Scientist: The target is an archaeal molybdopterin dinucleotide-binding domain-containing protein: MSSESVKVRLVSGRTLSQGRAMEKGKITQEYQDAVAICELGPKTMEALGIENGETILVKAALGKINVKAKLDKNLQEGMAFIPCGPYFNYLLDAYTQFTGMPGFKSLEATINAAPGGKILTVQEMTQKMKEEAK

The starting design is a 73-residue minibinder: SEEDLTEEELKFLLSQLSEKDLEEILQDFLIYYGDPDEYPPPEESPIYQAIFRFFRRDPRKAMRAVLEAFKNQ

Predicted starting complex, target first:
């Protein structure tokens, strides 16, 4: 059954698949698919009531973003992982025009299932940041 | 150094760019913000390279300067 929020410690890092995808182009669908994910452990997936590929909302203190969930059976419980790049960076403080917390590799976040949620493209994120700057 | 922009020089250069060029720069900054293995783009222009070098040194100031340039569009 659908769950409430699940609290996680969100970490980031570079993956091999995003490196290969970026060599083909940083705004291609292949690149965005490689970085618009959040890896979760099995207990977190169960608590959220979701399976691989389902959309989740990740909220941190200064931002929120939708990404696709990906099961990682080896992930430490209570942890979540988003590849380094635009989706993780958007959570840091895109809406505060980067006046807030400096880039840290881990954050506290909450996750909710987000059926029907839209995963922004990098260009859409850029447009939102432009609009918020005005 | 002689090749490195000051913050004021960065702001001036950004004010001279088209909105489309600024959007491309912001997109690259969003992709590479906080990445210790920052990706230098292929050489397209000396101006772009100078802006990206500033970003490598001080990504927060560079991001704020680009966002501020949009306020003045």

How does it sit?

Colleague: Its second helix lays Leu26, Leu30 and Ile31 across a largely hydrophobic target patch that includes Pro86, Val122, Met125 and Met129. The following loop reaches target Asn89 and Arg14, and the fourth helix runs past target Phe98 and Ala133. These structures and outcomes are model predictions, so experiments might show something different.

Scientist: The starting design is our reference until something beats it. In the binder, Leu30 nestles against target Pro86, Asn89, Met125 and Met129, while loop residue Tyr33 meets target Asn89 and Phe98. Verdict on p.Leu30Trp + p.Tyr33Ile?

Colleague: Predicted to be strongly detrimental. The tryptophan adds target Tyr90 and a hydrogen bond to Pro86's backbone, but the isoleucine loses a backbone bond to target Asn89. The bulky ring may displace its neighbours.

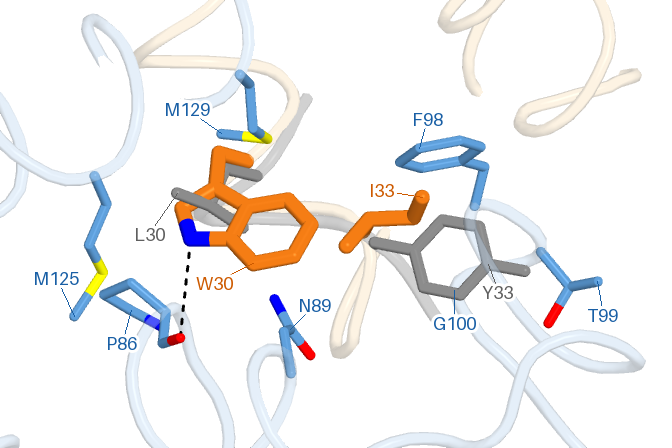
The edits p.Leu30Trp + p.Tyr33Ile, with old side chains gray, new ones orange, and target residues, including Pro86, Asn89 and Phe98, blue. These views use one predicted model apiece and draw its polar contacts as dashes; some don't hold up in repeat predictions, and the text doesn't count them.

Scientist: Binder Glu19, on the second helix, forms a salt bridge with target Lys130, and binder Leu30 occupies the hydrophobic patch. Would I regret ordering p.Glu19Asp + p.Leu30Phe?

Colleague: Probably; predicted binding gets far worse. The bridge survives and the ring reaches target Tyr90 and Tyr95, but binder Leu67 leaves target Met129. Extra contacts apparently need not mean a better fit.

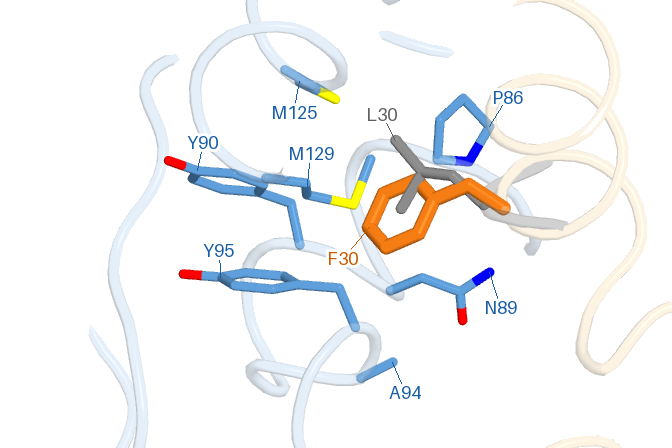
The edit p.Leu30Phe near target Tyr90, Tyr95 and Met129.

Scientist: Binder Tyr33 lies against target Asn89 and Phe98, and fourth-helix Lys71 against target Ala133. Compared with the reference, does p.Tyr33Gln + p.Lys71Tyr improve binding?

Colleague: No, predicted binding declines sharply. Glutamine keeps the old partners, while the new tyrosine bonds to target Lys130's backbone and touches Lys134. Losing the loop's tyrosine may matter, but neither edit is isolated.

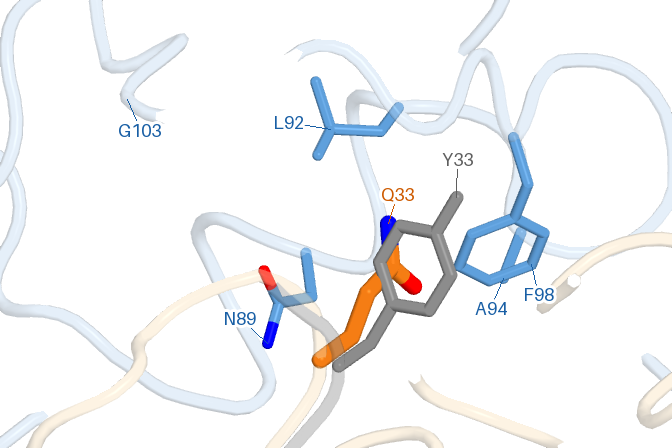
The edit p.Tyr33Gln near target Asn89 and Phe98.

Scientist: Binder Leu26 touches target Thr126 and Met129, and the binder's fourth-helix Phe70 rests on target Lys130. Is p.Leu26Ile + p.Phe70Tyr harmful or helpful?

Colleague: Harmful, according to the model. Both keep their partners, and the tyrosine adds a hydrogen bond to target Lys130. Contacts elsewhere with target Val122, Gln127 and Phe98 are lost, suggesting a shift in the helices.

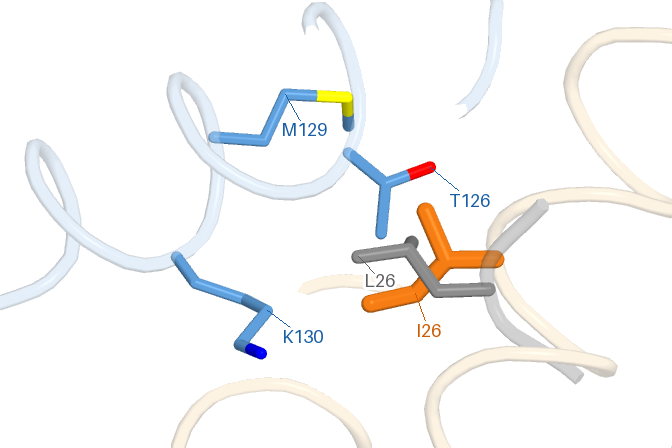
The edit p.Leu26Ile beside target Thr126 and Met129.

Scientist: Binder Leu30 sits against target Met125 and Met129, while the binder's fourth-helix Arg64 only grazes target Gln97 to Thr99. Does p.Leu30Arg + p.Arg64Asp help or hurt?

Colleague: It hurts badly in the prediction, which cannot place the binder reliably. Burying a charge in a hydrophobic patch is a plausible cause.

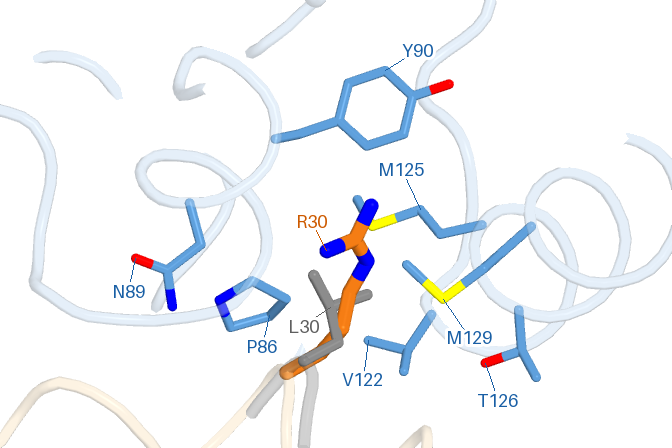
The edit p.Leu30Arg with target Pro86, Met125 and Met129.

Scientist: Binder Leu30 meets those same methionines, and Phe70 meets target Lys130. Verdict on p.Leu30Trp + p.Phe70Met?

Colleague: Predicted to be very detrimental. Methionine retains the lysine contact. Tryptophan gains target Tyr90 and Phe98 but loses the backbone bond to Asn89, again suggesting too much bulk.

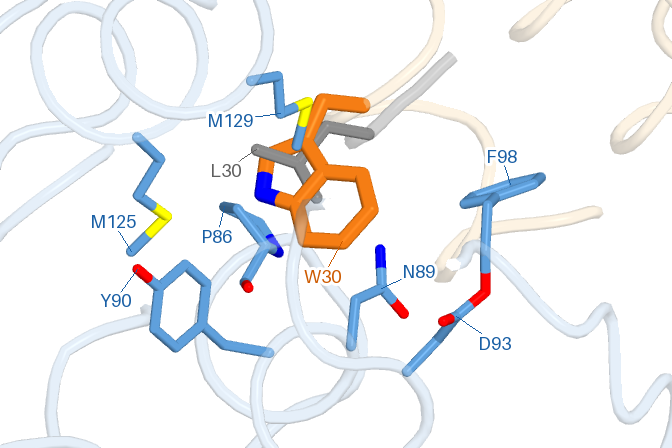
The edit p.Leu30Trp among target Asn89, Tyr90 and Phe98.

Scientist: Binder Tyr33 and fourth-helix Met63 both touch target Phe98. Is p.Tyr33Pro + p.Met63Pro something I'd regret ordering?

Colleague: Probably; modelled binding gets worse. Binder Pro33 only brushes target Asn89 and Pro102, and binder Pro63 makes no lasting contact. Proline lacks a backbone hydrogen donor and can bend helices, so either edit could be responsible.

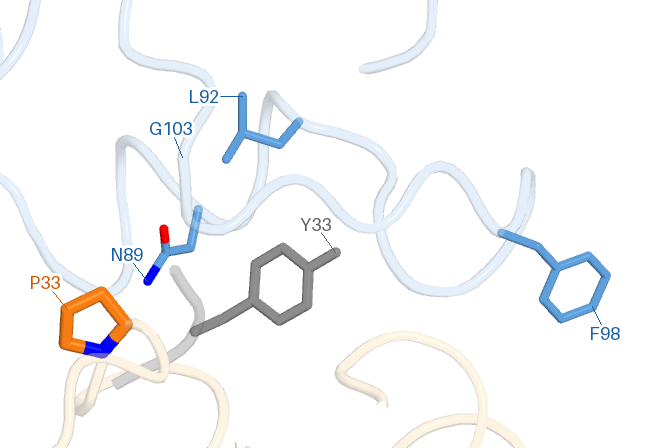
The edit p.Tyr33Pro near target Asn89 and Phe98.

Scientist: The binder's second-helix Asp28 pairs with target Lys26, and its fourth-helix Leu67 touches target Gln97, Met129 and Ala133. Does p.Asp28Trp + p.Leu67Met improve on the reference?

Colleague: No, computed binding declines. Tryptophan trades the salt bridge for contact with target Met22, and methionine keeps only target Met129. Both losses could contribute.

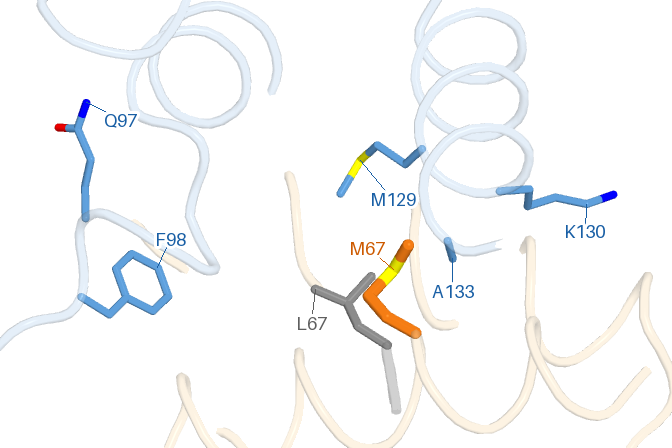
The edit p.Leu67Met near target Gln97, Met129 and Ala133.

Scientist: Binder Tyr33 contacts target Asn89 and Phe98, and binder Phe70 contacts target Lys130. Is p.Tyr33Phe + p.Phe70Leu harmful or helpful?

Colleague: Harmful, the prediction suggests. Phenylalanine holds target Asn89 but loses Phe98, while leucine still reaches Lys130. The tyrosine hydroxyl may help seat the loop, or binder position 70 may fit phenylalanine best.

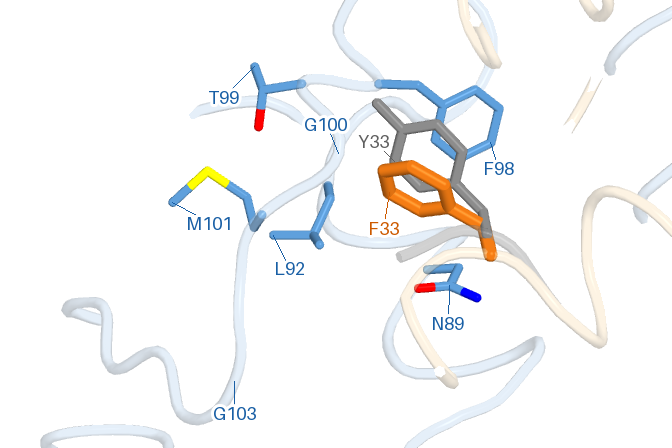
The edit p.Tyr33Phe near target Asn89, Phe98 and Gly100.

Scientist: Binder Leu30 and Ile31 share target Pro86, and the isoleucine also touches target Lys26 and Val122. Does p.Leu30Phe + p.Ile31Met help or hurt?

Colleague: It is predicted to hurt greatly, and no dependable binding arrangement emerges. Reshaping two adjacent central side chains probably spoils the helix's fit.

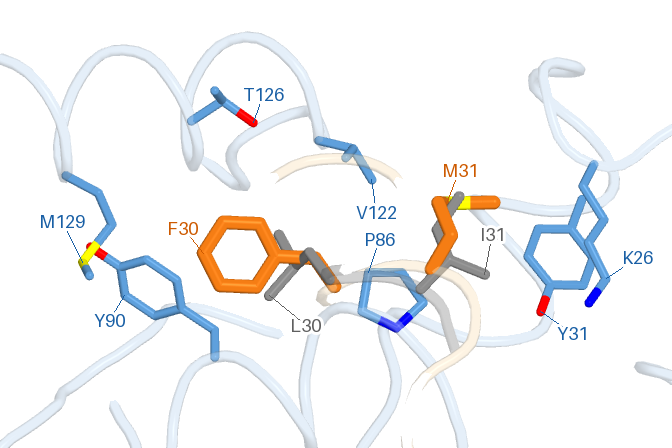
The edits p.Leu30Phe + p.Ile31Met with target Lys26, Pro86 and Met129.

Scientist: Binder Ile31 sits among target Lys26, Pro86 and Val122, and binder Leu67 among target Gln97, Met129 and Ala133. Verdict on p.Ile31Leu + p.Leu67Trp?

Colleague: Detrimental, in the model. Leucine gains target Ile27 and a backbone bond to Lys26 but leaves Pro86, while tryptophan shifts to target Glu132 and Ala133. Binder Asp28 also loses its salt bridge. The new contacts seem to be poor compensation.

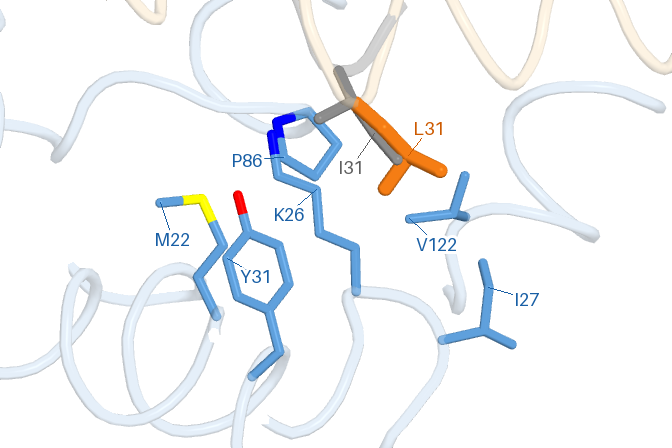
The edit p.Ile31Leu near target Lys26, Ile27 and Pro86.

Scientist: On the binder's second helix, Glu23 bonds to target Gln127 and pairs with Lys130, while binder Gln27 touches target Ile27 and Val122. Would I regret ordering p.Glu23Asp + p.Gln27Thr?

Colleague: No, predicted binding improves, and both edits enter the reference. Aspartate keeps the salt bridge, threonine only skims the target, and binder Leu26 moves from target Met129 to Lys130. Shorter side chains may let the helix settle, though the contacts don't clearly explain the gain.

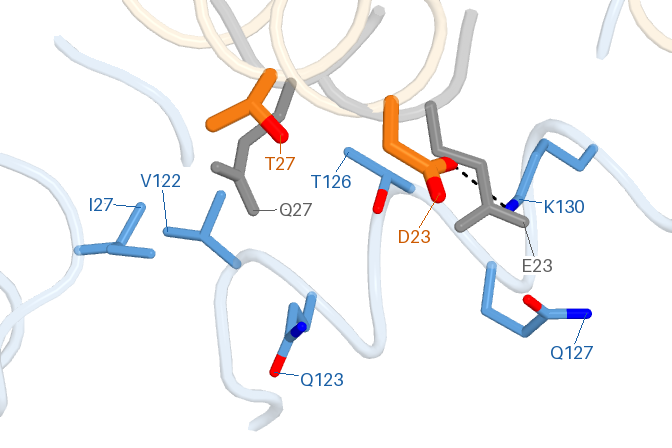
The edits p.Glu23Asp + p.Gln27Thr near target Ile27, Val122 and Lys130.

Scientist: Now binder Leu26 touches target Thr126 and Lys130, and binder Ile31 touches target Lys26 and Pro86, with a backbone bond to Asn89. Does p.Leu26Tyr + p.Ile31His bind better than this reference?

Colleague: No, expected binding falls steeply, and the binder's placement becomes uncertain. Larger, more polar rings probably suit these aliphatic positions poorly.

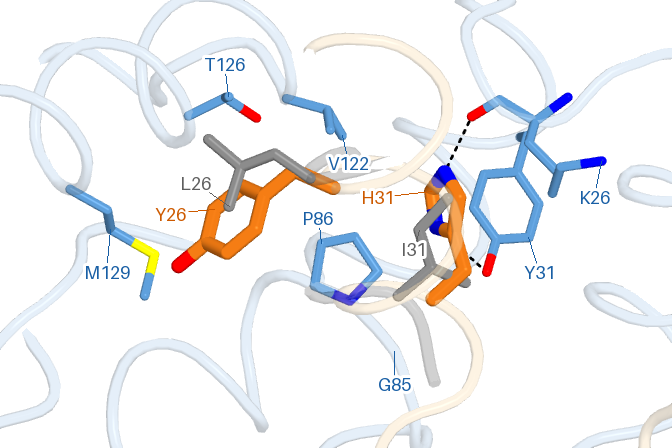
The edits p.Leu26Tyr + p.Ile31His with target Lys26, Pro86 and Thr126.

Scientist: The binder loop's Asp35 pairs with target Arg14, and binder Phe70 still rests on target Lys130. Is p.Asp35Glu + p.Phe70Leu harmful or helpful?

Colleague: Harmful, going by the prediction. Glutamate touches target Cys84 but drops the salt bridge, while leucine keeps the lysine contact. The lost bridge or the lost phenylalanine could explain it.

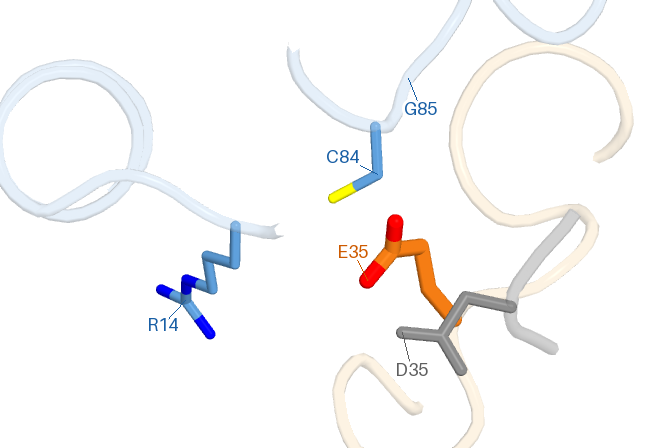
The edit p.Asp35Glu beside target Arg14 and Cys84.

Scientist: Binder Tyr33 now touches target Asn89, Leu92, Phe98 and Pro102 and bonds to Gly100's backbone. Binder Leu26 lies on target Thr126 and Lys130. Does p.Leu26Phe + p.Tyr33Trp help or hurt?

Colleague: It hurts predicted binding severely. Phenylalanine adds target Met129, which binder Met63 and Leu67 both lose, and tryptophan keeps only target Asn89 and Pro102. Both rings may be too large.

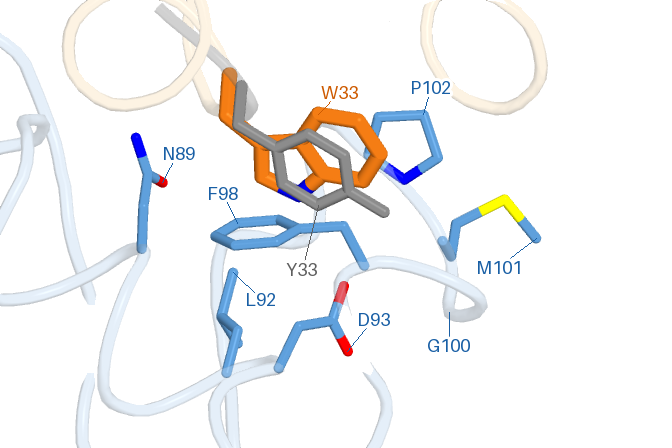
The edit p.Tyr33Trp near target Asn89, Gly100 and Pro102.

Scientist: Binder Ile31 meets target Lys26, Pro86 and Asn89. The binder's fourth-helix Arg60 lies along target Phe98 and Thr99 and hydrogen-bonds to Gly100's backbone. Verdict on p.Ile31Val + p.Arg60Lys?

Colleague: Detrimental, the model predicts. Valine keeps only target Pro86, and lysine only target Thr99, so both hydrogen bonds disappear. The edits look conservative, but valine is a carbon shorter and lysine lacks arginine's broad, flat head, so each may fill its place less well.

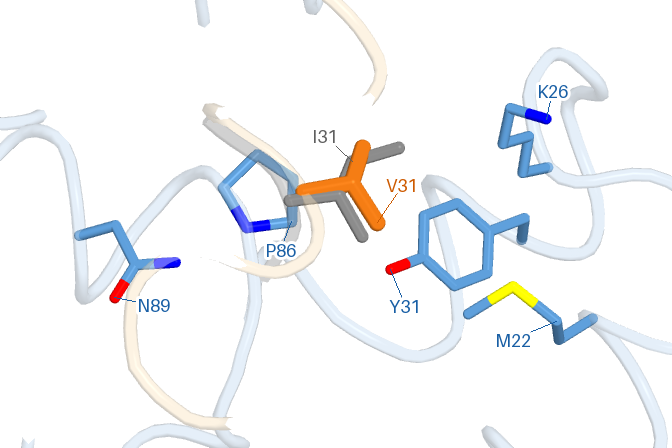
The edit p.Ile31Val near target Lys26, Pro86 and Asn89.

Scientist: Binder Asp35 pairs with target Arg14, while the binder loop's Tyr39 has no stable target contact. Would I regret ordering p.Asp35Glu + p.Tyr39Leu?

Colleague: No, modelled binding improves, so both join the reference. Here glutamate keeps the salt bridge and adds target Cys84. Leucine makes no lasting contact but may influence the loop's shape. Since the same glutamate appears in a losing trial, it cannot take sole credit.

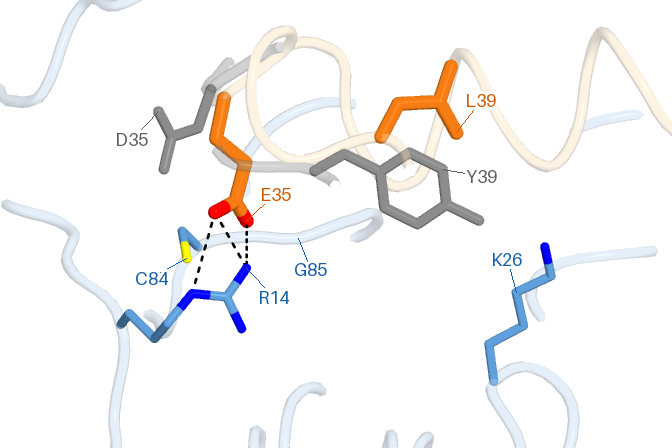
The edits p.Asp35Glu + p.Tyr39Leu with target Arg14, Lys26 and Cys84.

Scientist: The binder loop's Gly34 makes a backbone hydrogen bond to target Asn89, and binder Lys71 touches target Ala133. Compared with the reference, does p.Gly34Ser + p.Lys71Leu improve binding?

Colleague: No, predicted binding is on a par, and the reference stays as it is. Serine keeps the backbone bond, adds a side-chain bond to target Asn89 and touches Phe88. Leucine keeps target Ala133 and adds Lys134. Why these extra contacts bring no gain is unclear.

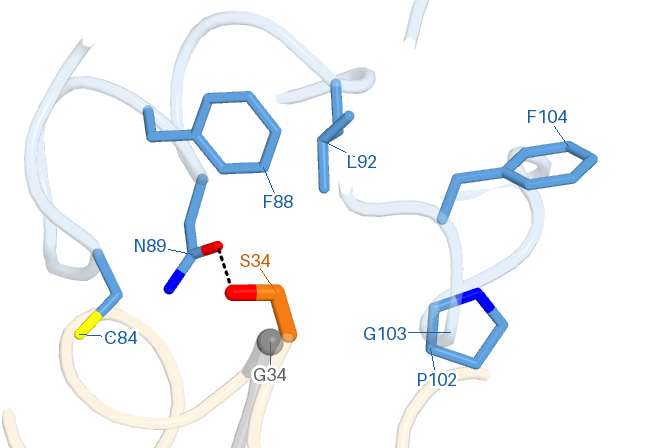
The edit p.Gly34Ser beside target Phe88 and Asn89.

Scientist: Binder Glu19 now only grazes target Lys130, and binder Leu67 rests on target Gln97 and Met129. Is p.Glu19Ser + p.Leu67Phe harmful or helpful?

Colleague: Very harmful, according to the prediction. Serine likewise skims the lysine. Phenylalanine keeps the old partners and adds target Ala133, but binder Met63 leaves target Met129. The ring may crowd its neighbour, and removing a negative charge near the lysine could also count.

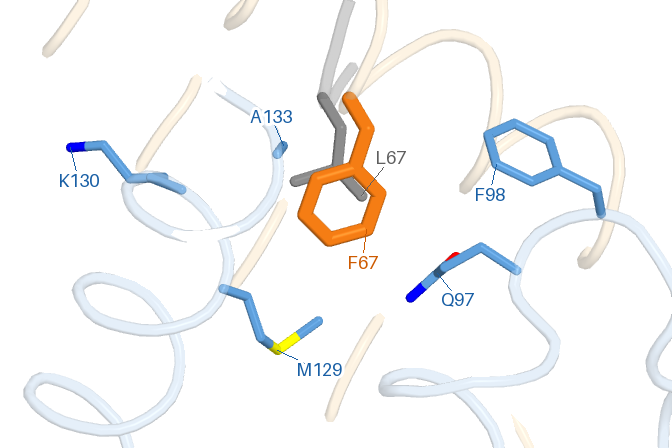
The edit p.Leu67Phe near target Gln97, Met129 and Ala133.

Scientist: Which design comes out best overall?

Colleague: The one carrying p.Glu23Asp + p.Gln27Thr + p.Asp35Glu + p.Tyr39Leu. It is predicted to bind better than the start, with a confidently modelled interface. Its sequence is: SEEDLTEEELKFLLSQLSEKDLDEILTDFLIYYGEPDELPPPEESPIYQAIFRFFRRDPRKAMRAVLEAFKNQ

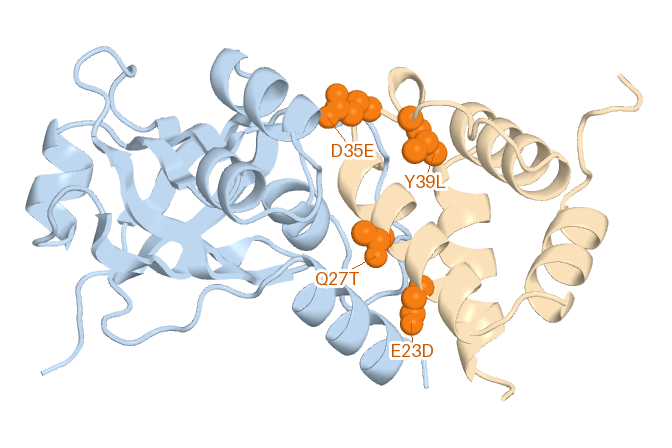
The whole final complex, with the target pale blue, the binder pale orange, and side chains that differ from the start as orange spheres.

Scientist: So what does this target want from a binder?

Colleague: The predictions favor a helix with medium-sized aliphatic side chains at its centre: binder Leu30 against target Pro86, Met125 and Met129, flanked by binder Leu26 and Ile31. They favor tyrosine at binder position 33, lying against target Phe98 and Pro102 and bonding to Gly100's backbone, while the nearby binder backbone bonds to target Asn89. On the fourth helix, binder Arg60 follows the target loop from Thr99 to Pro102, and the binder's hydrophobic Met63, Leu67 and Phe70 cover target Phe98, Met129 and Lys130.

Around that core, they favor acidic side chains facing the target's positive charges: binder Asp23 with target Lys130, binder Asp28 with target Lys26, and binder Glu35 with target Arg14. The gains come from adjusting this periphery while leaving the central residues alone.

Because the edits come in pairs, lessons about single positions remain inferences. Still, the predictions argue against aromatic rings at binder positions 26, 30, 31 and 67, a charge at position 30, prolines at positions 33 and 63, and even modest substitutes for binder Ile31 or Tyr33.